Engineer: This site on 50S ribosomal protein L25 from Buchnera aphidicola mixes exposed hydrophobic side chains and histidines on strands with a loop rich in lysine and proline. A nanobody has to cover the greasy parts while satisfying the polar groups between them.

The target sequence is MIIIYGEERIHTGKSASRRLRKNNNQIPSIIYGPKKPILHISLDHNTVFHLQQNNNFNNCLLTIKIAHKSYVVSVHAVQRHCFKKKILHIDFLYQ

The starting nanobody is DVQLQASGGGSVQAGGSLRLSCVASQNLGSDIPMGWYRQVPGSQRERVALIQDDETVYAGSVEGRFTISRDNAKNSIYLQMNNLKPEDSAVYYCRADDSPTYWGQGTQVTVSS

Here is the predicted structure of the unmutated complex.
């Protein structure tokens, strides 16, 4: 079971997401699924990038820990930069 | 099983508009995420827009130009696409995430410069 630590986002949207990627090297991400609210989070880019290279990140269950809460999720979509090795956004699905 | 039928694609000039529709074969509650993905040959599918309980999420490349909406009485979601650009050309698929995920067959959008 892969465990990733993240933070809940207060500010969302295009400008906030751009600042998050540029200034903090974070990946804006969302968790959604049937009958549960959309949760907006951020993850460390380098941590996730390393996990993708060394693990079957896209095909297994993950635990995302945010403060005192844990969410079991799967990767549902990944948006990548078209020519840089950079992850722009990840959609996760509640399990 | 839920079946999703996407329609409304076509060819337009850059700067033009199209409205995509996706009809589900069953009444899905508003708390079931639904959305639009697009794909060009040789590339991975990207999420364009998502709607759940009237909350919407857009890809940065389309924010401000595209609007997703839901009509629960018609079991439908829509994608209003304005100010279309050649890079918006793709097959557009609708999706519903009701455990399991269901996909529509897609509708082609072609934007000429």
């Amino acid at each position: 079971m892969i465990i990733i630590y993240g933070e809940e986002r207060i500010h969302t949207g295009k400008s906030a997401s751009r600042r998050l990627r540029k200034n903090n090297n974070q990946i804006p991400s969302i968790i959604y699924g049937p009958k549960k609210p959309i949760l907006h989070i951020s993850l460390d880019h380098n941590t996730v990038f390393h996990l993708q290279q060394n693990n079957n990140f896209n095909n297994c269950l993950l635990t995302i820990k945010i403060a005192h809460k844990s969410y079991v999720v799967s990767v549902h979509a990944v948006q990548r930069h078209c020519f840089k090795k950079k992850i722009l956004h990840i959609d996760f699905l509640y399990q | 099983d839920v079946q999703l039928q996407a329609s409304g694609g076509g060819s337009v000039q850059a700067g033009g508009s199209l409205r995509l529709s996706c009809v589900a074969s069953q009444n899905l509650g508003s708390d079931i995420p639904m959305g639009w993905y697009r794909q060009v040959p040789g590339s991975q599918r990207e999420r364009v827009a998502l709607i759940q309980d009237d909350e919407t999420v857009y890809a940065g490349s389309v924010e401000g130009r595209f609007t997703i909406s839901r009509d629960n009485a018609k079991n439908s979601i829509y994608l209003q696409m304005n100010n279309l650009k050649p890079e918006d050309s793709a097959v557009y698929y609708c999706r519903a995430d009701d455990s399991p995920t269901y996909w529509g067959q897609g509708t082609q959008v072609t934007v000429s410069s």

With each chain numbered sequentially, how do they meet?

Analyst: The structures and all effects on binding are a model's predictions, plausible guesses that have not been measured. The binder's CDR1 and Q52 lie along the target's Y32 to I38 stretch, and CDR3 meets target H76. Binder L50 rests on target Y32, while framework R47 hydrogen-bonds to target H89 and forms a salt bridge with target D91. This design is the first reference, and any variant that ranks higher replaces it.

Engineer: What happens with A59V in CDR2 and R95G in CDR3?

Analyst: The variant is predicted to bind more weakly. Binder A59 only grazes target Q79, whereas R95 hydrogen-bonds to target Y32 and H76. Glycine removes that reach, a plausible cost, but the variant has no reliable placement in which to inspect either edit.

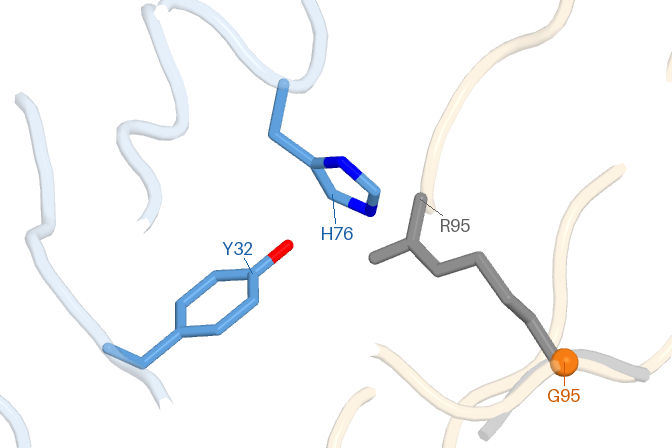
R95G near target Y32 and H76, with the old side chain in gray, the new in orange and target residues in blue. Throughout, dashed lines are the polar contacts of just the one model drawn; the text counts only contacts that most of the models share.

Engineer: And D97N with S99Y, both in CDR3?

Analyst: They are expected to reduce affinity sharply. Binder D97 hydrogen-bonds to target H76, and S99 brushes target P34. Asparagine drops the charge and tyrosine adds bulk, but the docking becomes too uncertain to say which matters.

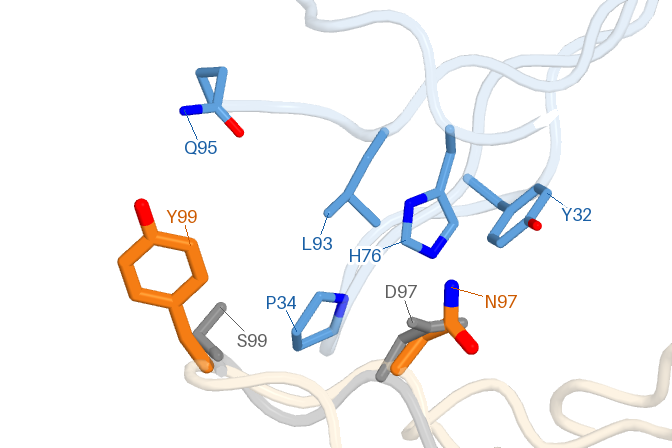
D97N and S99Y overlaid on the reference pose, near target Y32, P34, H76 and L93.

Engineer: How about R95T with T101L?

Analyst: That pair comes out far behind in the prediction. Threonine is probably too short to replace the binder arginine's bonds to target Y32 and H76. Leucine also alters a slight contact with H76, and no dependable pose emerges.

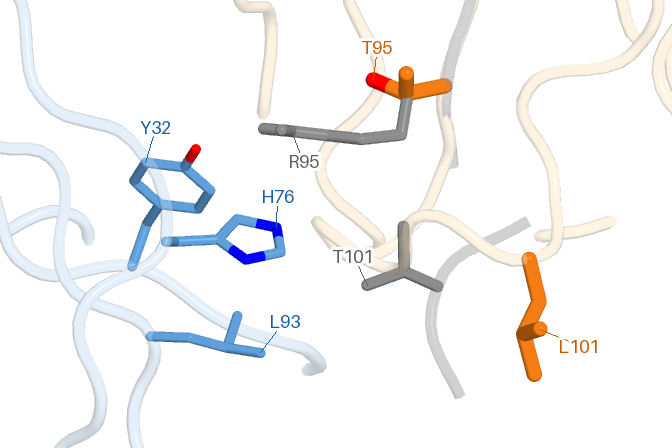
R95T and T101L superimposed on the reference pose, beside target Y32, H76 and L93.

Engineer: D31E and Q52N each change length by one methylene. Does that matter?

Analyst: The variant is expected to be a much weaker binder. Binder D31 pairs backbone to backbone with target K35, which glutamate could in principle preserve. Binder Q52 hydrogen-bonds to the backbone of target G33 and K36, so asparagine may fall short, though the model cannot place the complex with confidence.

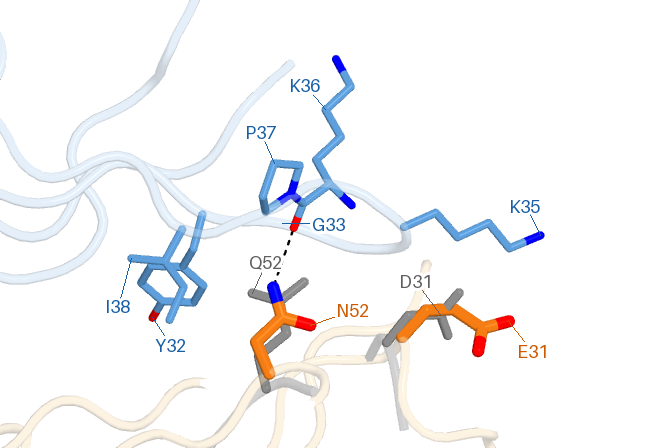
Q52N and D31E beside target G33, K35, K36 and I38.

Engineer: What about Q52A with T101S?

Analyst: It ranks far lower, with no settled binding mode. Alanine lacks the amide that binder Q52 offers the target loop, and most of the chain that lies against target I38. That seems a bigger loss than trimming binder T101 at the edge of target H76.

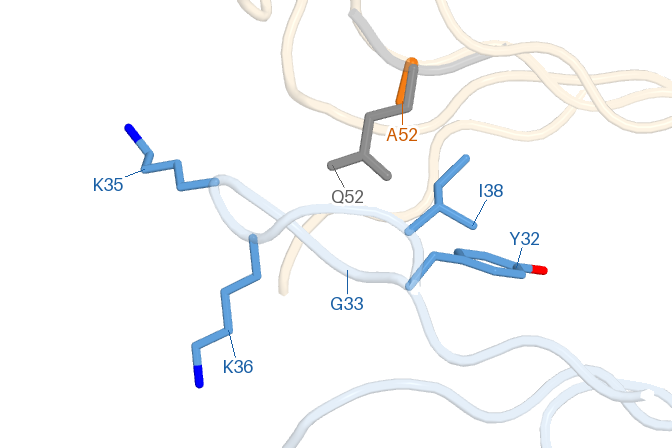
Q52A laid onto the reference pose, with target G33, K36 and I38.

Engineer: Suppose the edits are D31W and V57A.

Analyst: Predicted binding is much weaker. Tryptophan puts a large ring where the binder lies against target K35, and alanine shrinks the valine covering target I30. Crowding or lost packing could explain it, but the uncertain pose settles neither.

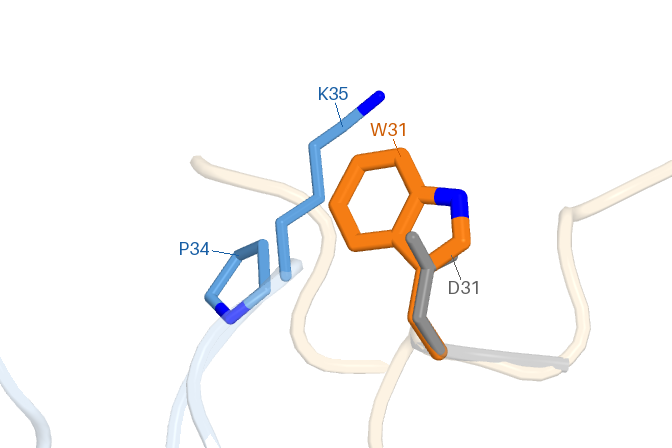
D31W overlaid on the reference pose, next to target P34 and K35.

Engineer: Does Q52D work alongside D97N?

Analyst: The combination falls far behind in the prediction and loses a credible fit. At binder position 52, aspartate is shorter than glutamine and cannot donate a hydrogen bond to the target's backbone. The binder's bond from position 97 to target H76 may change too.

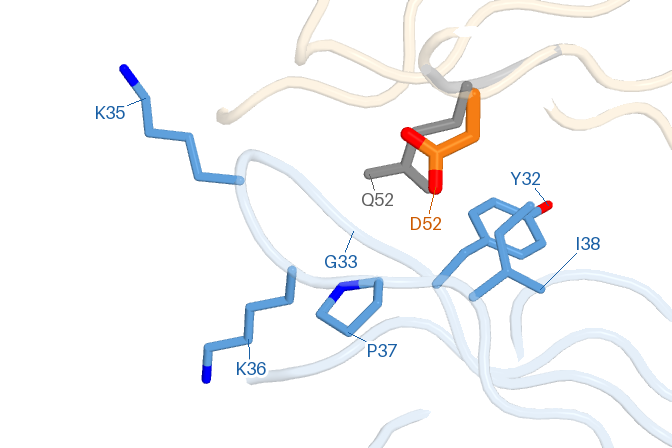
Q52D superimposed on the reference pose, near target G33, K35, K36 and I38.

Engineer: What do D97S and T101W do?

Analyst: A large drop in affinity is expected. Both binder positions border target H76, where serine shortens a hydrogen-bonding partner and tryptophan greatly enlarges a marginal neighbor. With the docking unresolved, their effects cannot be separated.

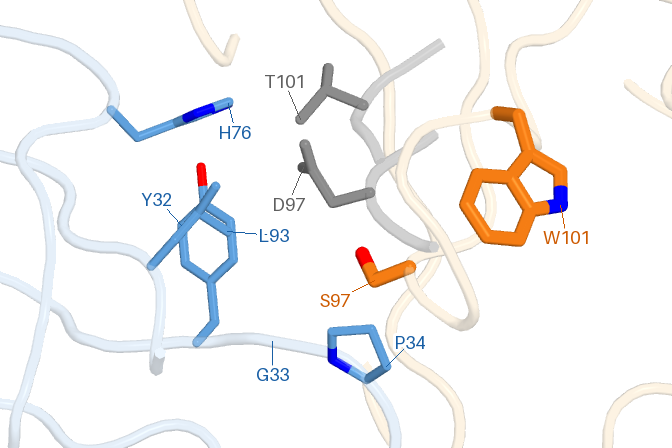
D97S and T101W near target Y32, P34, H76 and L93.

Engineer: And two aromatics, P33F and D97W?

Analyst: They rank much lower, without a trustworthy pose. Binder P33 nestles against target Y32 and G33, and its ring restrains CDR1. Phenylalanine may disturb that fit, while tryptophan replaces the carboxylate facing target H76.

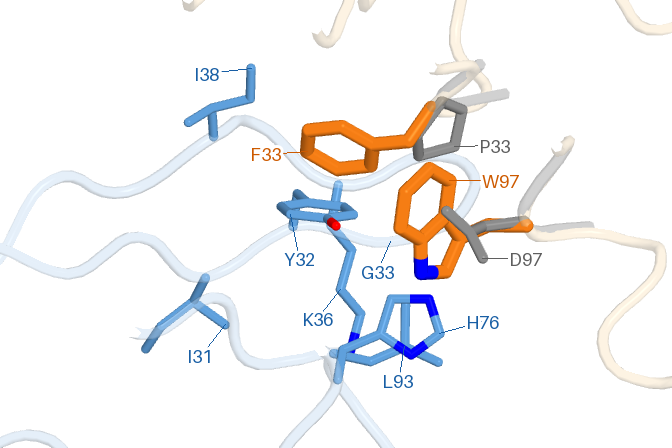
P33F and D97W laid onto the reference pose, among target Y32, G33, I38 and H76.

Engineer: How do T56K and A59I fare in CDR2?

Analyst: They are expected to enhance affinity, and both carry forward into a new reference. Binder I59 packs against target Q79, which alanine hardly reached, and the extra buried surface may help. Binder position 56 has no consistent target contact before or after, although an indirect contribution remains possible.

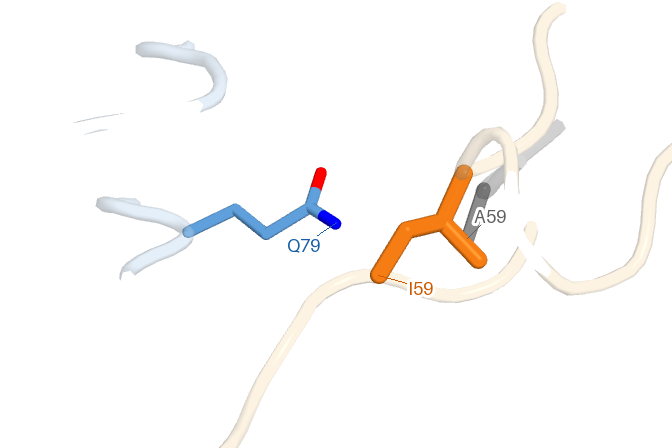
A59I beside target Q79.

Engineer: From there, what about D31N with I59N?

Analyst: This variant comes out behind in the prediction. Binder N31 keeps the backbone bond and packing with target K35, but N59 only skims target Q79. That suggests lost packing, though removing a negative charge near the lysine could also count.

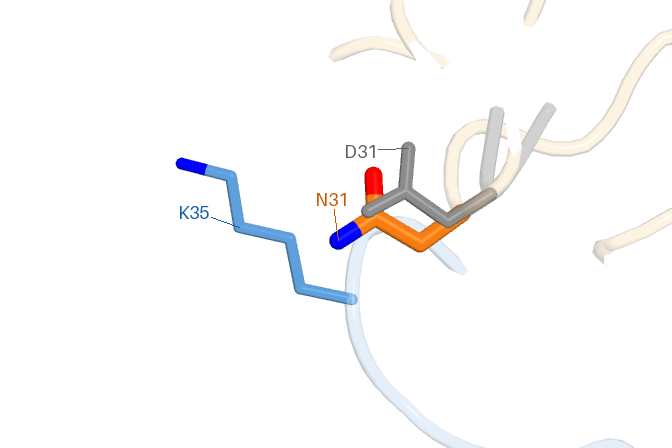
D31N next to target K35.

Engineer: And D31N paired with D97G?

Analyst: It is predicted to bind far more weakly, with no clear placement. Glycine removes the binder side chain touching target H76 and may loosen CDR3. D31N kept its contacts in the previous variant, so suspicion leans toward D97G.

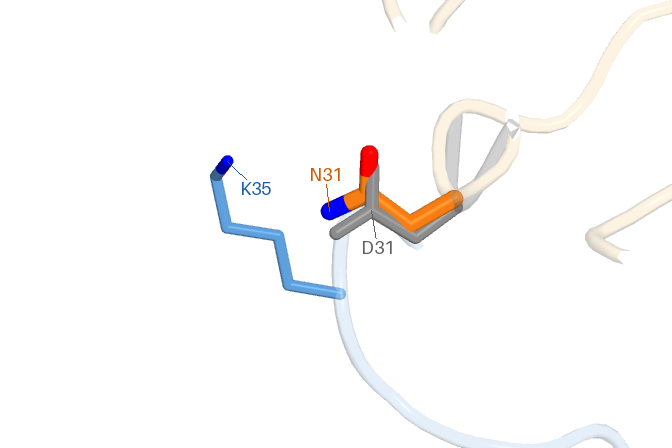
D31N overlaid on the reference pose, at target K35.

Engineer: What if CDR1 takes D31Y and P33E?

Analyst: The expected result is a much weaker binder. Glutamate puts a charge where proline sits against target Y32 and G33, and tyrosine adds bulk by target K35. Either might unsettle CDR1, but the modelled complex is too doubtful to show how.

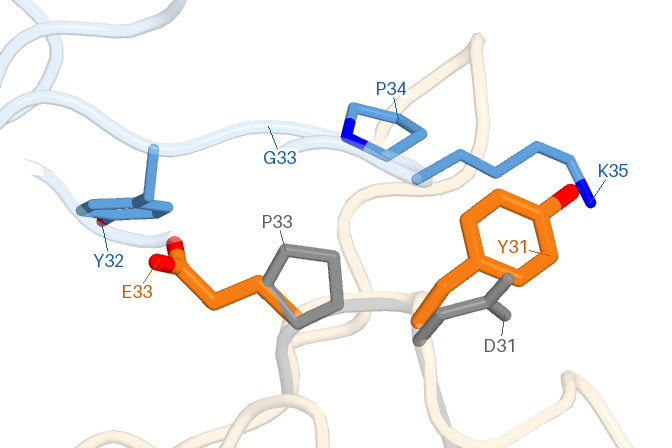
D31Y and P33E superimposed on the reference pose, along target Y32, G33, P34 and K35.

Engineer: How does Q52R with I59A compare?

Analyst: It ranks well below the reference and finds no convincing pose. Arginine can donate hydrogen bonds, but is longer than glutamine and brings positive charge toward target K35 and K36. Alanine presumably also gives up the packing on target Q79.

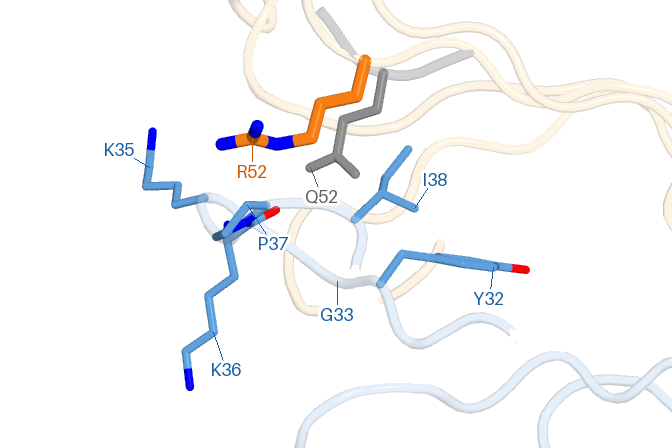
Q52R near target G33, K35, K36 and I38.

Engineer: What about P33T with E55Y?

Analyst: These edits are expected to reduce affinity greatly. Binder E55 lies against target I38 and hydrogen-bonds to target H40, a geometry tyrosine may not reproduce. Threonine removes the proline ring from target Y32 and G33, and the new contacts cannot be read reliably.

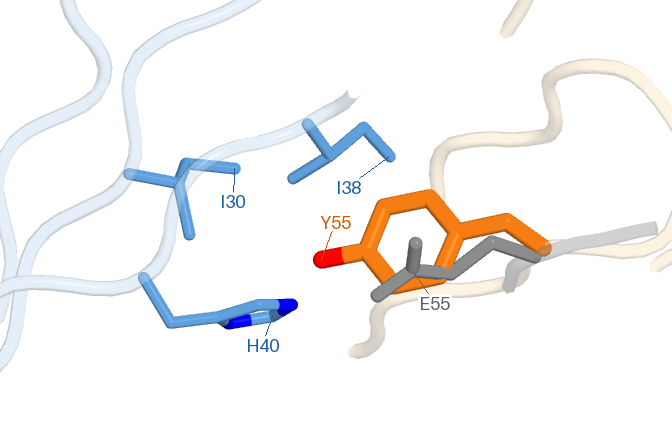
E55Y laid onto the reference pose, with target I30, I38 and H40.

Engineer: And D97V together with T101S?

Analyst: That variant is predicted to bind more tightly and becomes the reference. Binder V97 gives up the bond to target H76 and lightly touches target Y32, P34 and L93, while S101 has no lasting contact. Binder R95 stops packing on H76, but binder Y37 gains a hydrogen bond to it. A small hydrophobic residue may suit these surroundings when the histidine has another partner, so the aspartate is evidently replaceable.

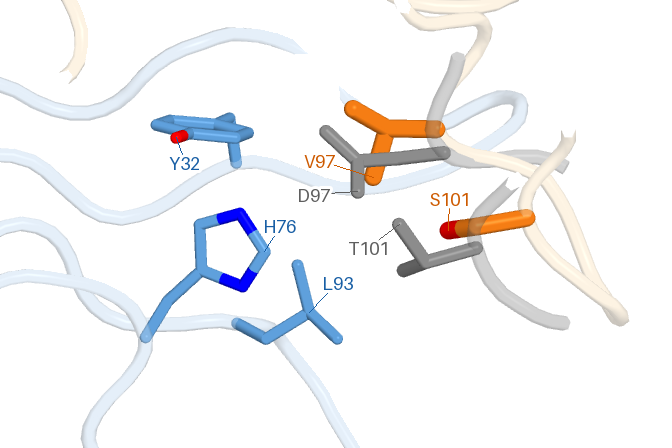
D97V and T101S near target Y32, H76 and L93.

Engineer: What comes of Q52V with V97D?

Analyst: It lands far behind in the prediction, with its docking in doubt. Valine at binder position 52 cannot make glutamine's side-chain bonds to target G33 and K36. Aspartate at 97 was compatible with earlier references, which makes Q52V the likelier cause.

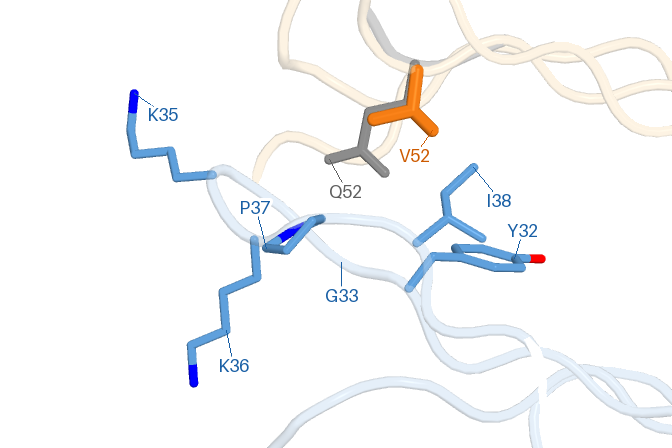
Q52V overlaid on the reference pose, beside target G33, K36 and I38.

Engineer: And P33S with V97Y?

Analyst: Much weaker binding is predicted, and no firm pose remains. Serine loses the binder proline's rigidity and probably its fit against target Y32 and G33. Tyrosine may be too large for the space valine occupies near target P34 and L93.

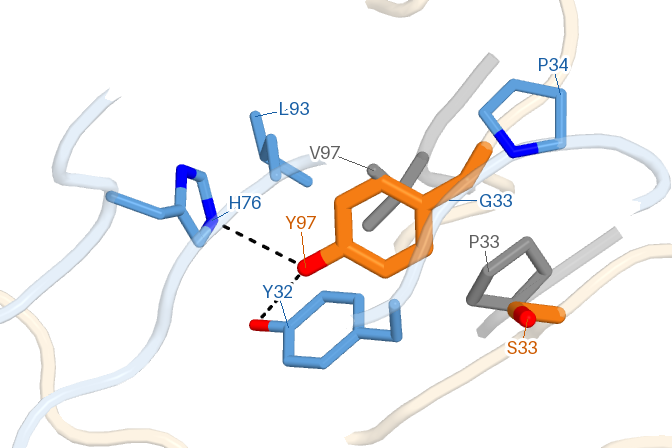
P33S and V97Y among target Y32, G33, P34 and L93.

Engineer: How does D53N with V97D turn out?

Analyst: It is expected to be a stronger binder, and both edits are kept. Binder D97 again hydrogen-bonds to target H76, and both it and binder R95 pack against that ring. Binder Y37 loses its bond to H76, and binder V57 leaves target I30. Position 53 of the binder has no steady contact in either form, so the contacts do not fully explain the gain.

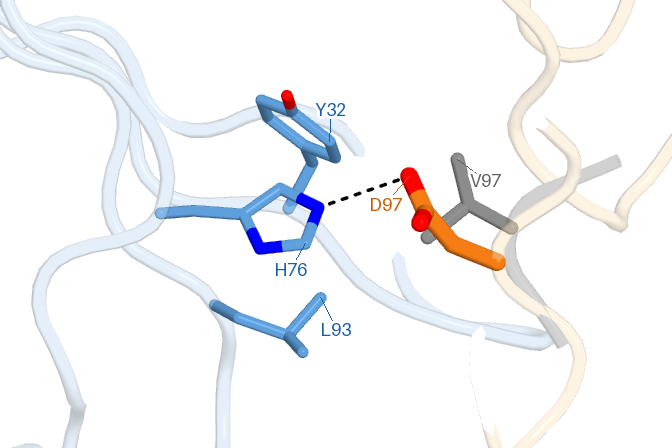
V97D beside target Y32, H76 and L93.

Engineer: Which design is best overall?

Analyst: That last variant, which ranks far higher than the start and has a confidently predicted interface. Its net edits are D53N, T56K, A59I and T101S.

Its sequence is DVQLQASGGGSVQAGGSLRLSCVASQNLGSDIPMGWYRQVPGSQRERVALIQNDEKVYIGSVEGRFTISRDNAKNSIYLQMNNLKPEDSAVYYCRADDSPSYWGQGTQVTVSS

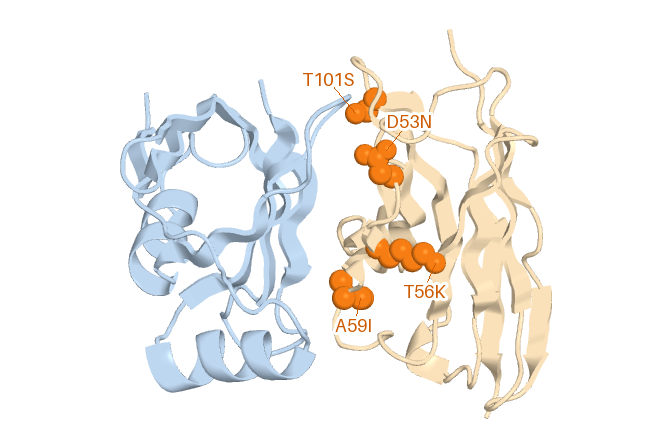
The final complex, with the target in pale blue, the binder in pale orange and side chains that differ from the start as orange spheres.

Engineer: So what does this target want from a binder?

Analyst: The predictions favor a close fit along the target's Y32 to I38 stretch. Binder Q52 supplies an amide that reaches the backbone of target G33 and K36, and P33 supplies a compact, rigid ring against target Y32 and G33. Binder D31 bonds to target K35 through its backbone, with binder I32 and L50 covering target P34 and Y32 respectively.

Target H76 appears to want hydrogen-bonding partners, here binder R95 and D97, although valine at 97 also fares well alongside S101, with binder Y37 supplying a bond. Farther out, the favored design pairs binder E55 with target H40, binder R47 with target D91, and the backbone of binder G60 with target K14. A hydrophobic isoleucine at binder position 59 packs on target Q79.

The predictions argue against replacing binder Q52 or P33, shortening R95, or putting large aromatics at binder positions 31 and 97. Every variant pairs two edits, so these preferences are inferred from patterns and do not isolate any one residue's effect.